# A helical minibinder for a tail assembly chaperone

An aspartate stands out among the methionines, isoleucines and valines of a largely helical site on the target, the tail assembly chaperone E/41/14-like protein.

Target sequence: MARVVDITDKLSFEGNPSLKIKGKKLEVNADAPTMLKVMGLMGSDDPGINEILTTYNMLFPDKSKEEIEKLKLDFNDLIVVVHEAIDLITGETNAQGEQ

Starting binder sequence: GRAARRALRRFERDRRRAIREIRRLLRAIRRSDDPVERGISFLLAGIAYLKFFLLFRIALGRFPDDREAVREFERLNREAAAAFRRVQRAYEAR

This is the structural model for those sequences.
Amino acid sequence: MARVVDITDKLSFEGNPSLKIKGKKLEVNADAPTMLKVMGLMGSDDPGINEILTTYNMLFPDKSKEEIEKLKLDFNDLIVVVHEAIDLITGETNAQGEQ
Amino acid sequence: GRAARRALRRFERDRRRAIREIRRLLRAIRRSDDPVERGISFLLAGIAYLKFFLLFRIALGRFPDDREAVREFERLNREAAAAFRRVQRAYEAR
Repeated sequence: MARVVDITDKLSFEGNPSLKIKGKKLEVNADAPTMLKVMGLMGSDDPGINEILTTYNMLFPDKSKEEIEKLKLDFNDLIVVVHEAIDLITGETNAQGEQ
Repeated sequence: GRAARRALRRFERDRRRAIREIRRLLRAIRRSDDPVERGISFLLAGIAYLKFFLLFRIALGRFPDDREAVREFERLNREAAAAFRRVQRAYEAR
């Protein structure tokens, strides 16, 4: 007979966070499988531009990507968006007030 | 120029912060025999480097014609990359 343990009360069930760009609210996919995939990309020996683009595609649901494409961002601004998305879902792990 | 020098000073501070975190996580990996703790520390180190790498790419994109600044951004990124590679090796060691 299989054991069943209910762990519902131990979970937070926080939904995905959002970024705001020019008044538009853009959902960012913060689920654990996505974070593990993003980490796997950065575990490669020499991450490059392709890893940034793959990260973008993983972090943003299709609806968010549609809105971002309408903004016609240059590549540098797209990298800013990816940085802010990762910072949002990982919090300020490195933002302690040093000095 | 002047803007690039200010950006470089900020980037040097970001580098120090990133490397300090990566080195702390390296020590955590070396101390631990728990695969879960080691895995979490490796994940956190990867995220710390990814954030810094993105700041590096942003800096390059904002000052592409300032050859001196580009060389300095590249040098500082290589230092952070080297710190992360040490984490990778420590994590993969048995």

The binder has three helices and meets the target mainly through the second. Each round mutates the parent, meaning the best design so far, and is compared with it. All structures and changes in binding described here are computational predictions, not experimental observations.

## Helix 2 and the methionine patch

Round 1 makes I47K in helix 2, where the isoleucine rests against target Thr90. The variant scores below the parent. It cannot be placed reliably on the target, possibly because a charge is poorly tolerated in these mostly nonpolar surroundings.

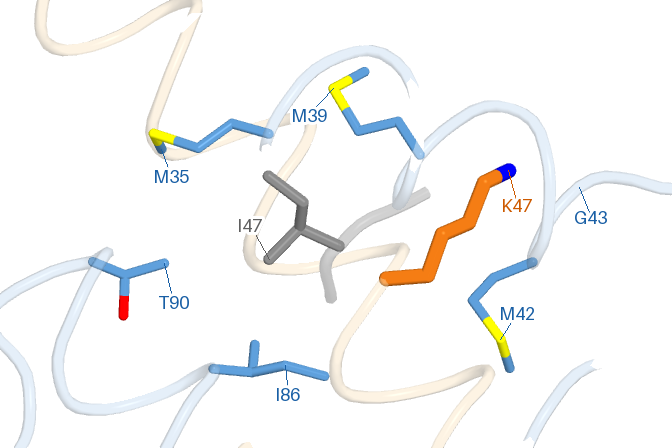
I47K, with the old side chain in gray, the new one in orange and target residues, including Met39, Ile86 and Thr90, in blue. Only one of the repeated predictions is pictured each time, with dashes for its possible hydrogen bonds; the text counts only contacts that most of the models share.

In round 2, L43G removes a helix 2 side chain that lies on target Met39. Predicted affinity rises, and the variant becomes the parent. The glycine only grazes Met39, but binder Tyr49 and Phe53 gain contacts with target Pro47 and Gly48, respectively, and binder Lys51 forms a salt bridge with target Glu92. Losing bulk may let the helix settle more favorably.

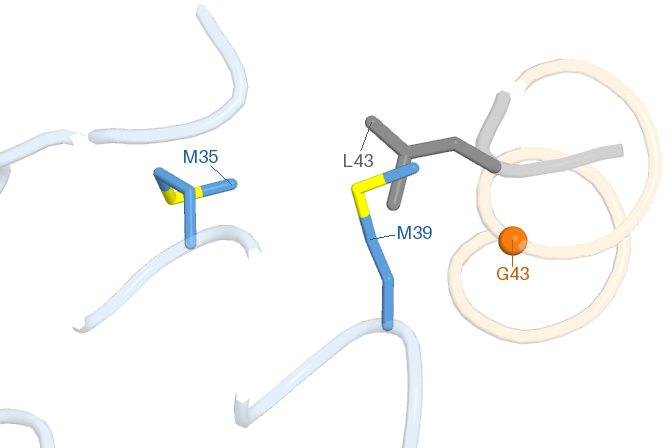
L43G beside target Met35 and Met39.

Round 3 tests G46V one turn along, where the glycine just brushes target Met42. This design scores below the parent. Valine packs against target Met39 and Met42, but the binder's contacts with target Glu92 and Gly48 disappear, suggesting that the added bulk displaces the helix.

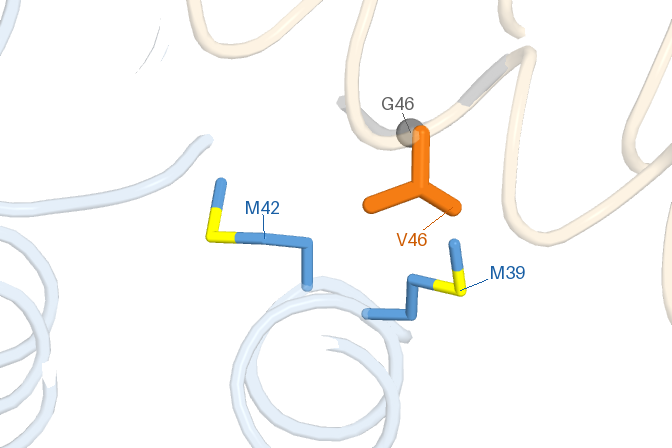
G46V beside target Met39 and Met42.

## The middle and far end of helix 2

Round 4 pairs I40L and R57Q in helix 2, where Ile40 skims target Met39 and Arg57 leans on target Ile79. Predicted affinity is essentially unchanged, and the parent stays. Binder Leu40 has no persistent contact, while Gln57 still meets Ile79, so that packing appears not to need a charge.

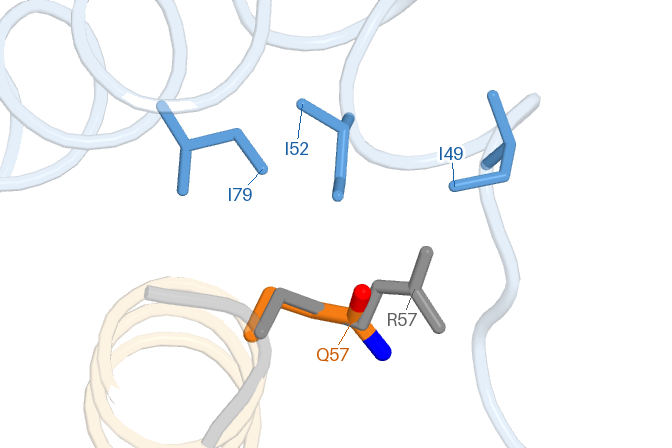
R57Q with target Ile49, Ile52 and Ile79.

Round 5 introduces K51L. This helix 2 lysine packs against target Ile86, forms salt bridges with Asp87 and Glu92, and hydrogen-bonds to Thr90. Predicted affinity falls sharply, and no dependable binding mode emerges. Leucine can mimic the lysine's hydrocarbon stem but not its charged tip, which probably explains the loss.

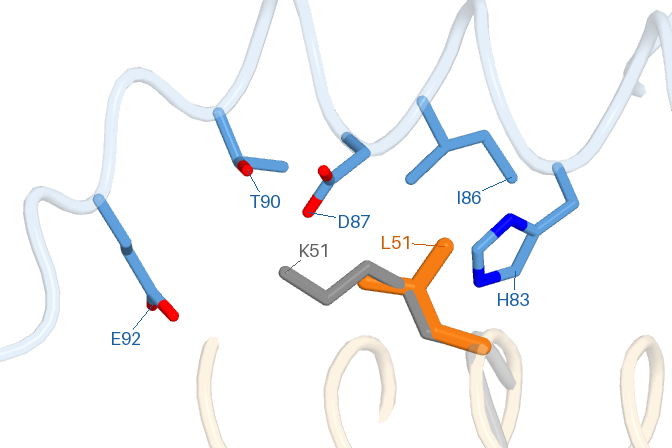
K51L laid onto the parent's pose, with target Ile86, Asp87, Thr90 and Glu92.

Round 6 combines L54F and R62L in helix 2 with A81D and F84Y in helix 3. Binder Leu54 nestles among target Ile52, Ile79, Val82 and His83, and Phe84 rests on target Met42. Binder Arg62 and Ala81 graze target Asn76 and Asp46, respectively. The variant scores far below the parent, and its placement is uncertain. Phenylalanine may overfill the leucine's pocket, although no mutation is isolated.

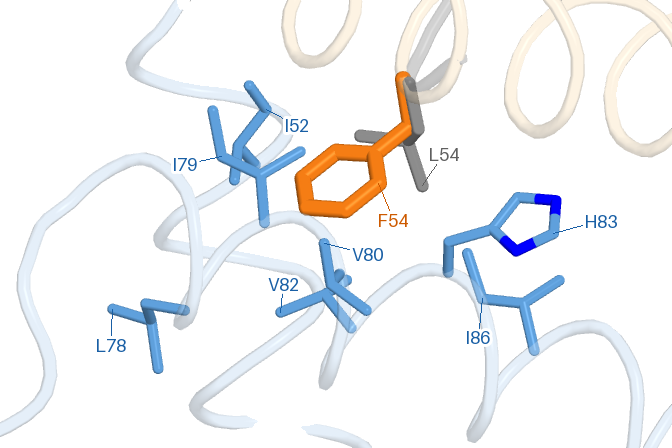
L54F laid onto the parent's pose, with target Ile52, Ile79, Val82 and His83.

Round 7 makes I47V, L55A, R57L and R62E along helix 2. Binder Ile47 now contacts target Val38, Met39 and Thr90, Leu55 covers target His83, Arg57 meets target Ile79, and Arg62 skims target Asn76. Predicted affinity falls. Val47 no longer reaches Thr90, Ala55 and Leu57 make only glancing contacts, Glu62 makes no lasting one, and binder Lys51 loses its hydrogen bond. Thinner packing plausibly outweighs the contacts gained elsewhere.

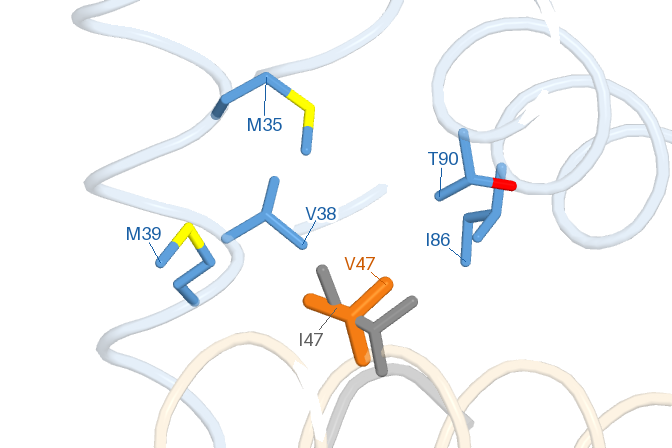
I47V with target Val38, Met39 and Thr90.

In round 8, L55Y alone replaces the leucine lying on target His83. The design scores far below the parent and has no well-defined bound position. The larger, more rigid ring may not fit against the histidine.

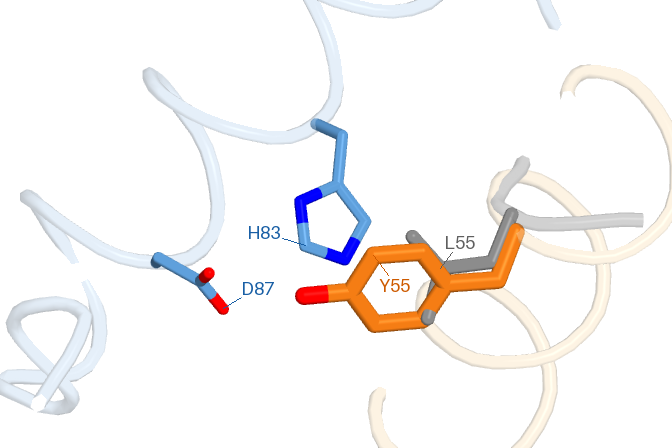
L55Y beside target His83 and Asp87.

Round 9 repeats I40L and R57Q, at positions near target Met39 and Ile79, and adds F63H in a loop and V87A in helix 3, where neither original residue steadily contacts the target. The variant scores above the parent, and all four mutations carry forward. Only Gln57 holds a contact, again with Ile79. Comparison with round 4 implicates one or both added mutations, but the contacts do not explain the gain.

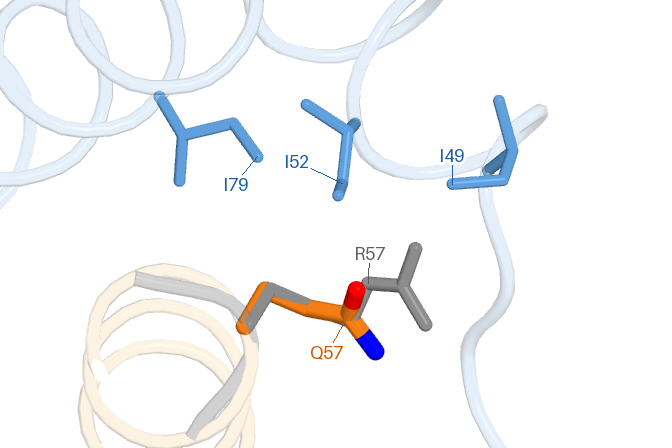
R57Q near target Ile49, Ile52 and Ile79.

## Helix 2 and its flanking helices

Round 10 couples K51D with Q88L in helix 3. The lysine engages target Ile86, Asp87 and Thr90, while the glutamine brushes target Gly43 and Ser44. Predicted affinity falls steeply. Binder Asp51 hydrogen-bonds to target His83 but sits close to the like-charged Asp87, and Leu88 remains marginal. Repulsion in place of a salt bridge is a likely contributor, though the two mutations are not separated.

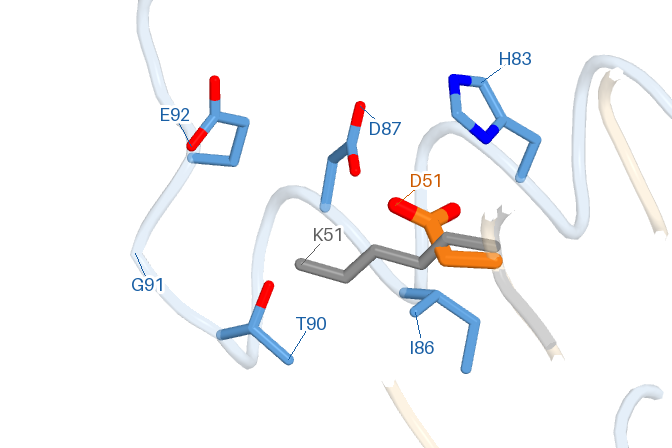
K51D with target His83, Ile86, Asp87 and Thr90.

Round 11 makes R10E in helix 1 and A80V in helix 3, both at positions without lasting target contact. Predicted affinity rises, and this design becomes the parent. Neither new side chain engages the target, yet binder Phe53 gains target Met42, binder Phe84 reaches target Gly43, and binder Gln88 hydrogen-bonds to that glycine's backbone. The effect may be indirect, through the arrangement of the helices.

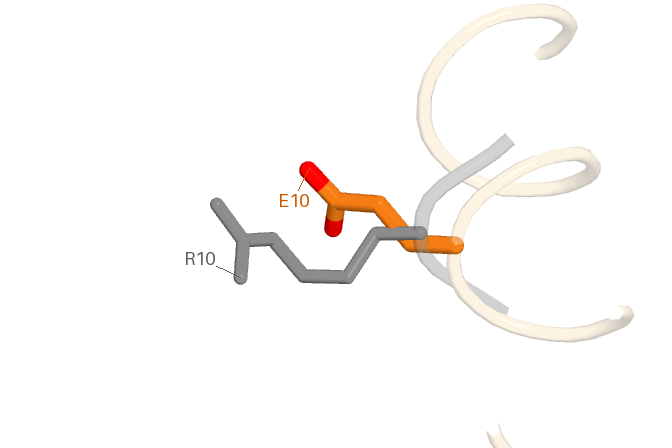
R10E, with no target residue close enough to draw.

Round 12 tests Q57L and F84L. The glutamine lies against target Ile52 and Ile79, and the phenylalanine against target Met42 and Gly43. The pair scores far below the parent. Binder Leu57 keeps only Ile79, Leu84 shifts to target Asp45, and binder Tyr49 and Phe53 both leave Met42. Aromatic cover of this methionine may matter, but either mutation could be responsible.

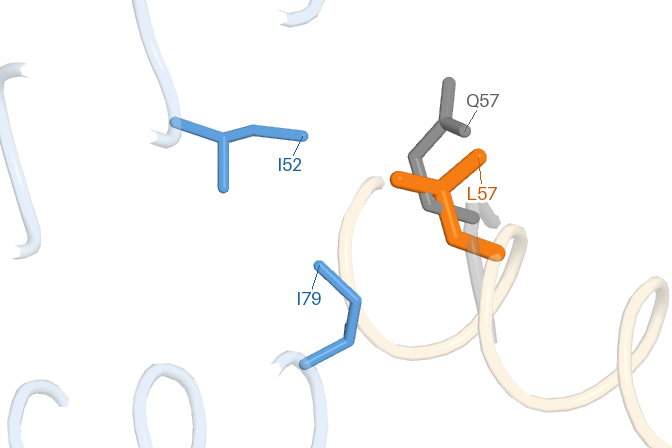
Q57L beside target Ile52 and Ile79.

In round 13, Q88K replaces the helix 3 glutamine that hydrogen-bonds to the backbone of target Gly43. Predicted affinity falls. Lysine keeps that bond and adds a salt bridge to target Asp45, but binder Phe53, Gln57 and Phe84 lose target Met42, Ile52 and Gly43, respectively. The new charge pair seems not to repay the lost packing.

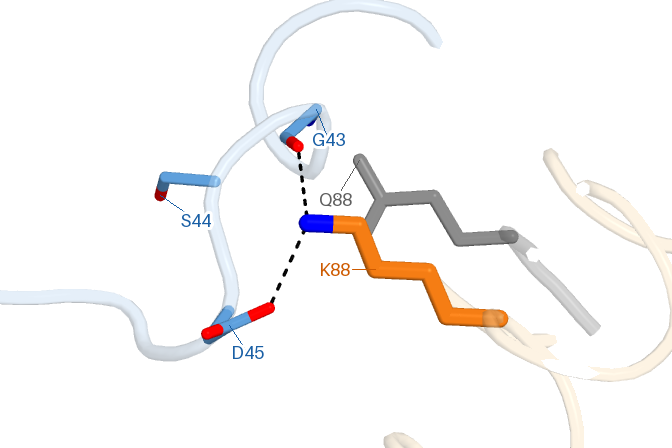
Q88K with target Gly43, Ser44 and Asp45.

Round 14 combines R17D in helix 1 with G46Q, L50F and R62M in helix 2. Binder Leu50 packs between target Met42 and Ile86, and Arg17 has no stable contact. Binder Gly46 skims target Met39 and Met42, and Arg62 grazes target Asn76 and Val80. The result scores far below the parent. Binder Phe50 spreads onto target Pro47, Glu51, Ile52 and Thr55, and Gln46 hydrogen-bonds to the backbone of target Gly43, yet binder Tyr49 and Phe53 lose Met42. Crowding is plausible, though individual effects are unresolved.

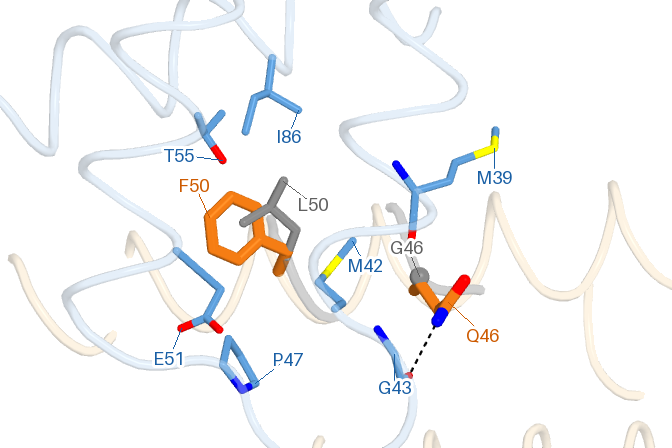
L50F and G46Q with target Met42, Gly43, Pro47 and Ile86.

Round 15 makes I19V and I29A in helix 1 and A82D and R86A in helix 3, replacing residues that have no persistent target contact. The variant scores below the parent. The new residues also stay clear, but binder Phe53 and Phe84 lose target Met42, and Gln57 loses target Ile52. Altered packing or charge within the binder may shift its binding face.

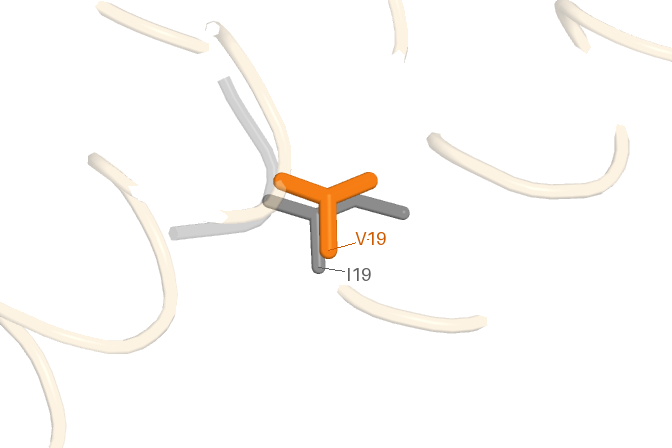
I19V, with no target residue near enough to show.

Round 16 joins K51Y with F84H. The lysine packs against target Ile86 and Thr90, pairs with Asp87, and hydrogen-bonds to Thr90 and the Gly91 backbone. The phenylalanine covers target Met42 and Gly43. Predicted affinity falls a long way, and the model finds no reliable placement. Loss of the salt bridge and a more polar ring beside Met42 could both contribute.

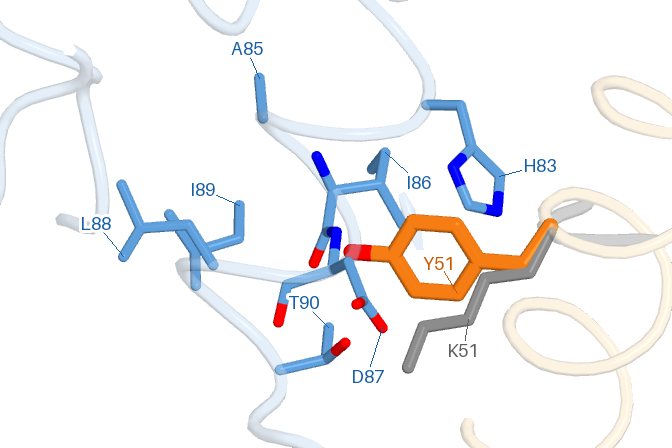
K51Y laid onto the parent's pose, with target His83, Ile86, Asp87 and Thr90.

## The interface as a whole

The round 11 design ranks highest in the series and scores far above the start, with a confidently predicted interface. It carries R10E, I40L, L43G, R57Q, F63H, A80V and V87A.

Final binder sequence: GRAARRALREFERDRRRAIREIRRLLRAIRRSDDPVERGLSFGLAGIAYLKFFLLFQIALGRHPDDREAVREFERLNREVAAAFRRAQRAYEAR

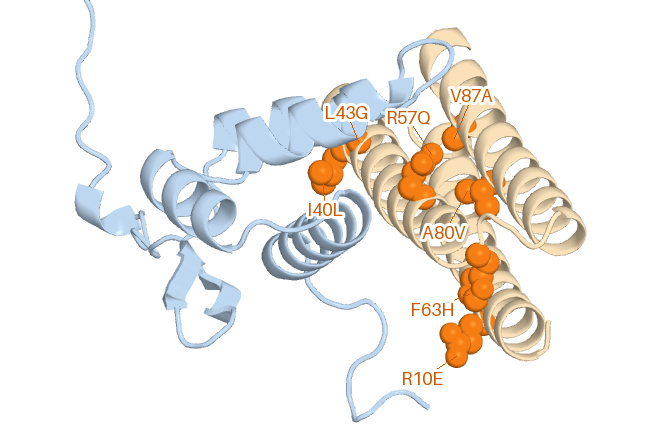
The final complex, with the target in pale blue, the binder in pale orange and side chains that differ from the start as orange spheres.

The predictions favor a hydrophobic face on helix 2 with closely fitted side chains. Binder Ile47 lies on target Met39 and Thr90, Leu50 on target Met42 and Ile86, Leu55 on target His83, and Ile58 on target Ile79 and Val80. Binder Leu54 fills the pocket formed by target Ile52, Ile79, Val82 and His83. The aromatic binder residues Tyr49, Phe53 and Phe84 gather around target Met42, while glycine is preferred over the larger residues tried at binder positions 43 and 46.

Among polar residues, the predictions favor lysine at binder position 51, paired with target Asp87, and glutamine at 88, hydrogen-bonded to the backbone of target Gly43. Either glutamine or arginine serves at binder position 57. They disfavor replacing Lys51, placing lysine at 47 or 88, and adding bulk at 46 or 55. Phenylalanine at 50 or 54 and replacements of Phe84 also appear unfavorable, although these occur only alongside other mutations. Extra contacts at one position tend not to help when they cost packing elsewhere.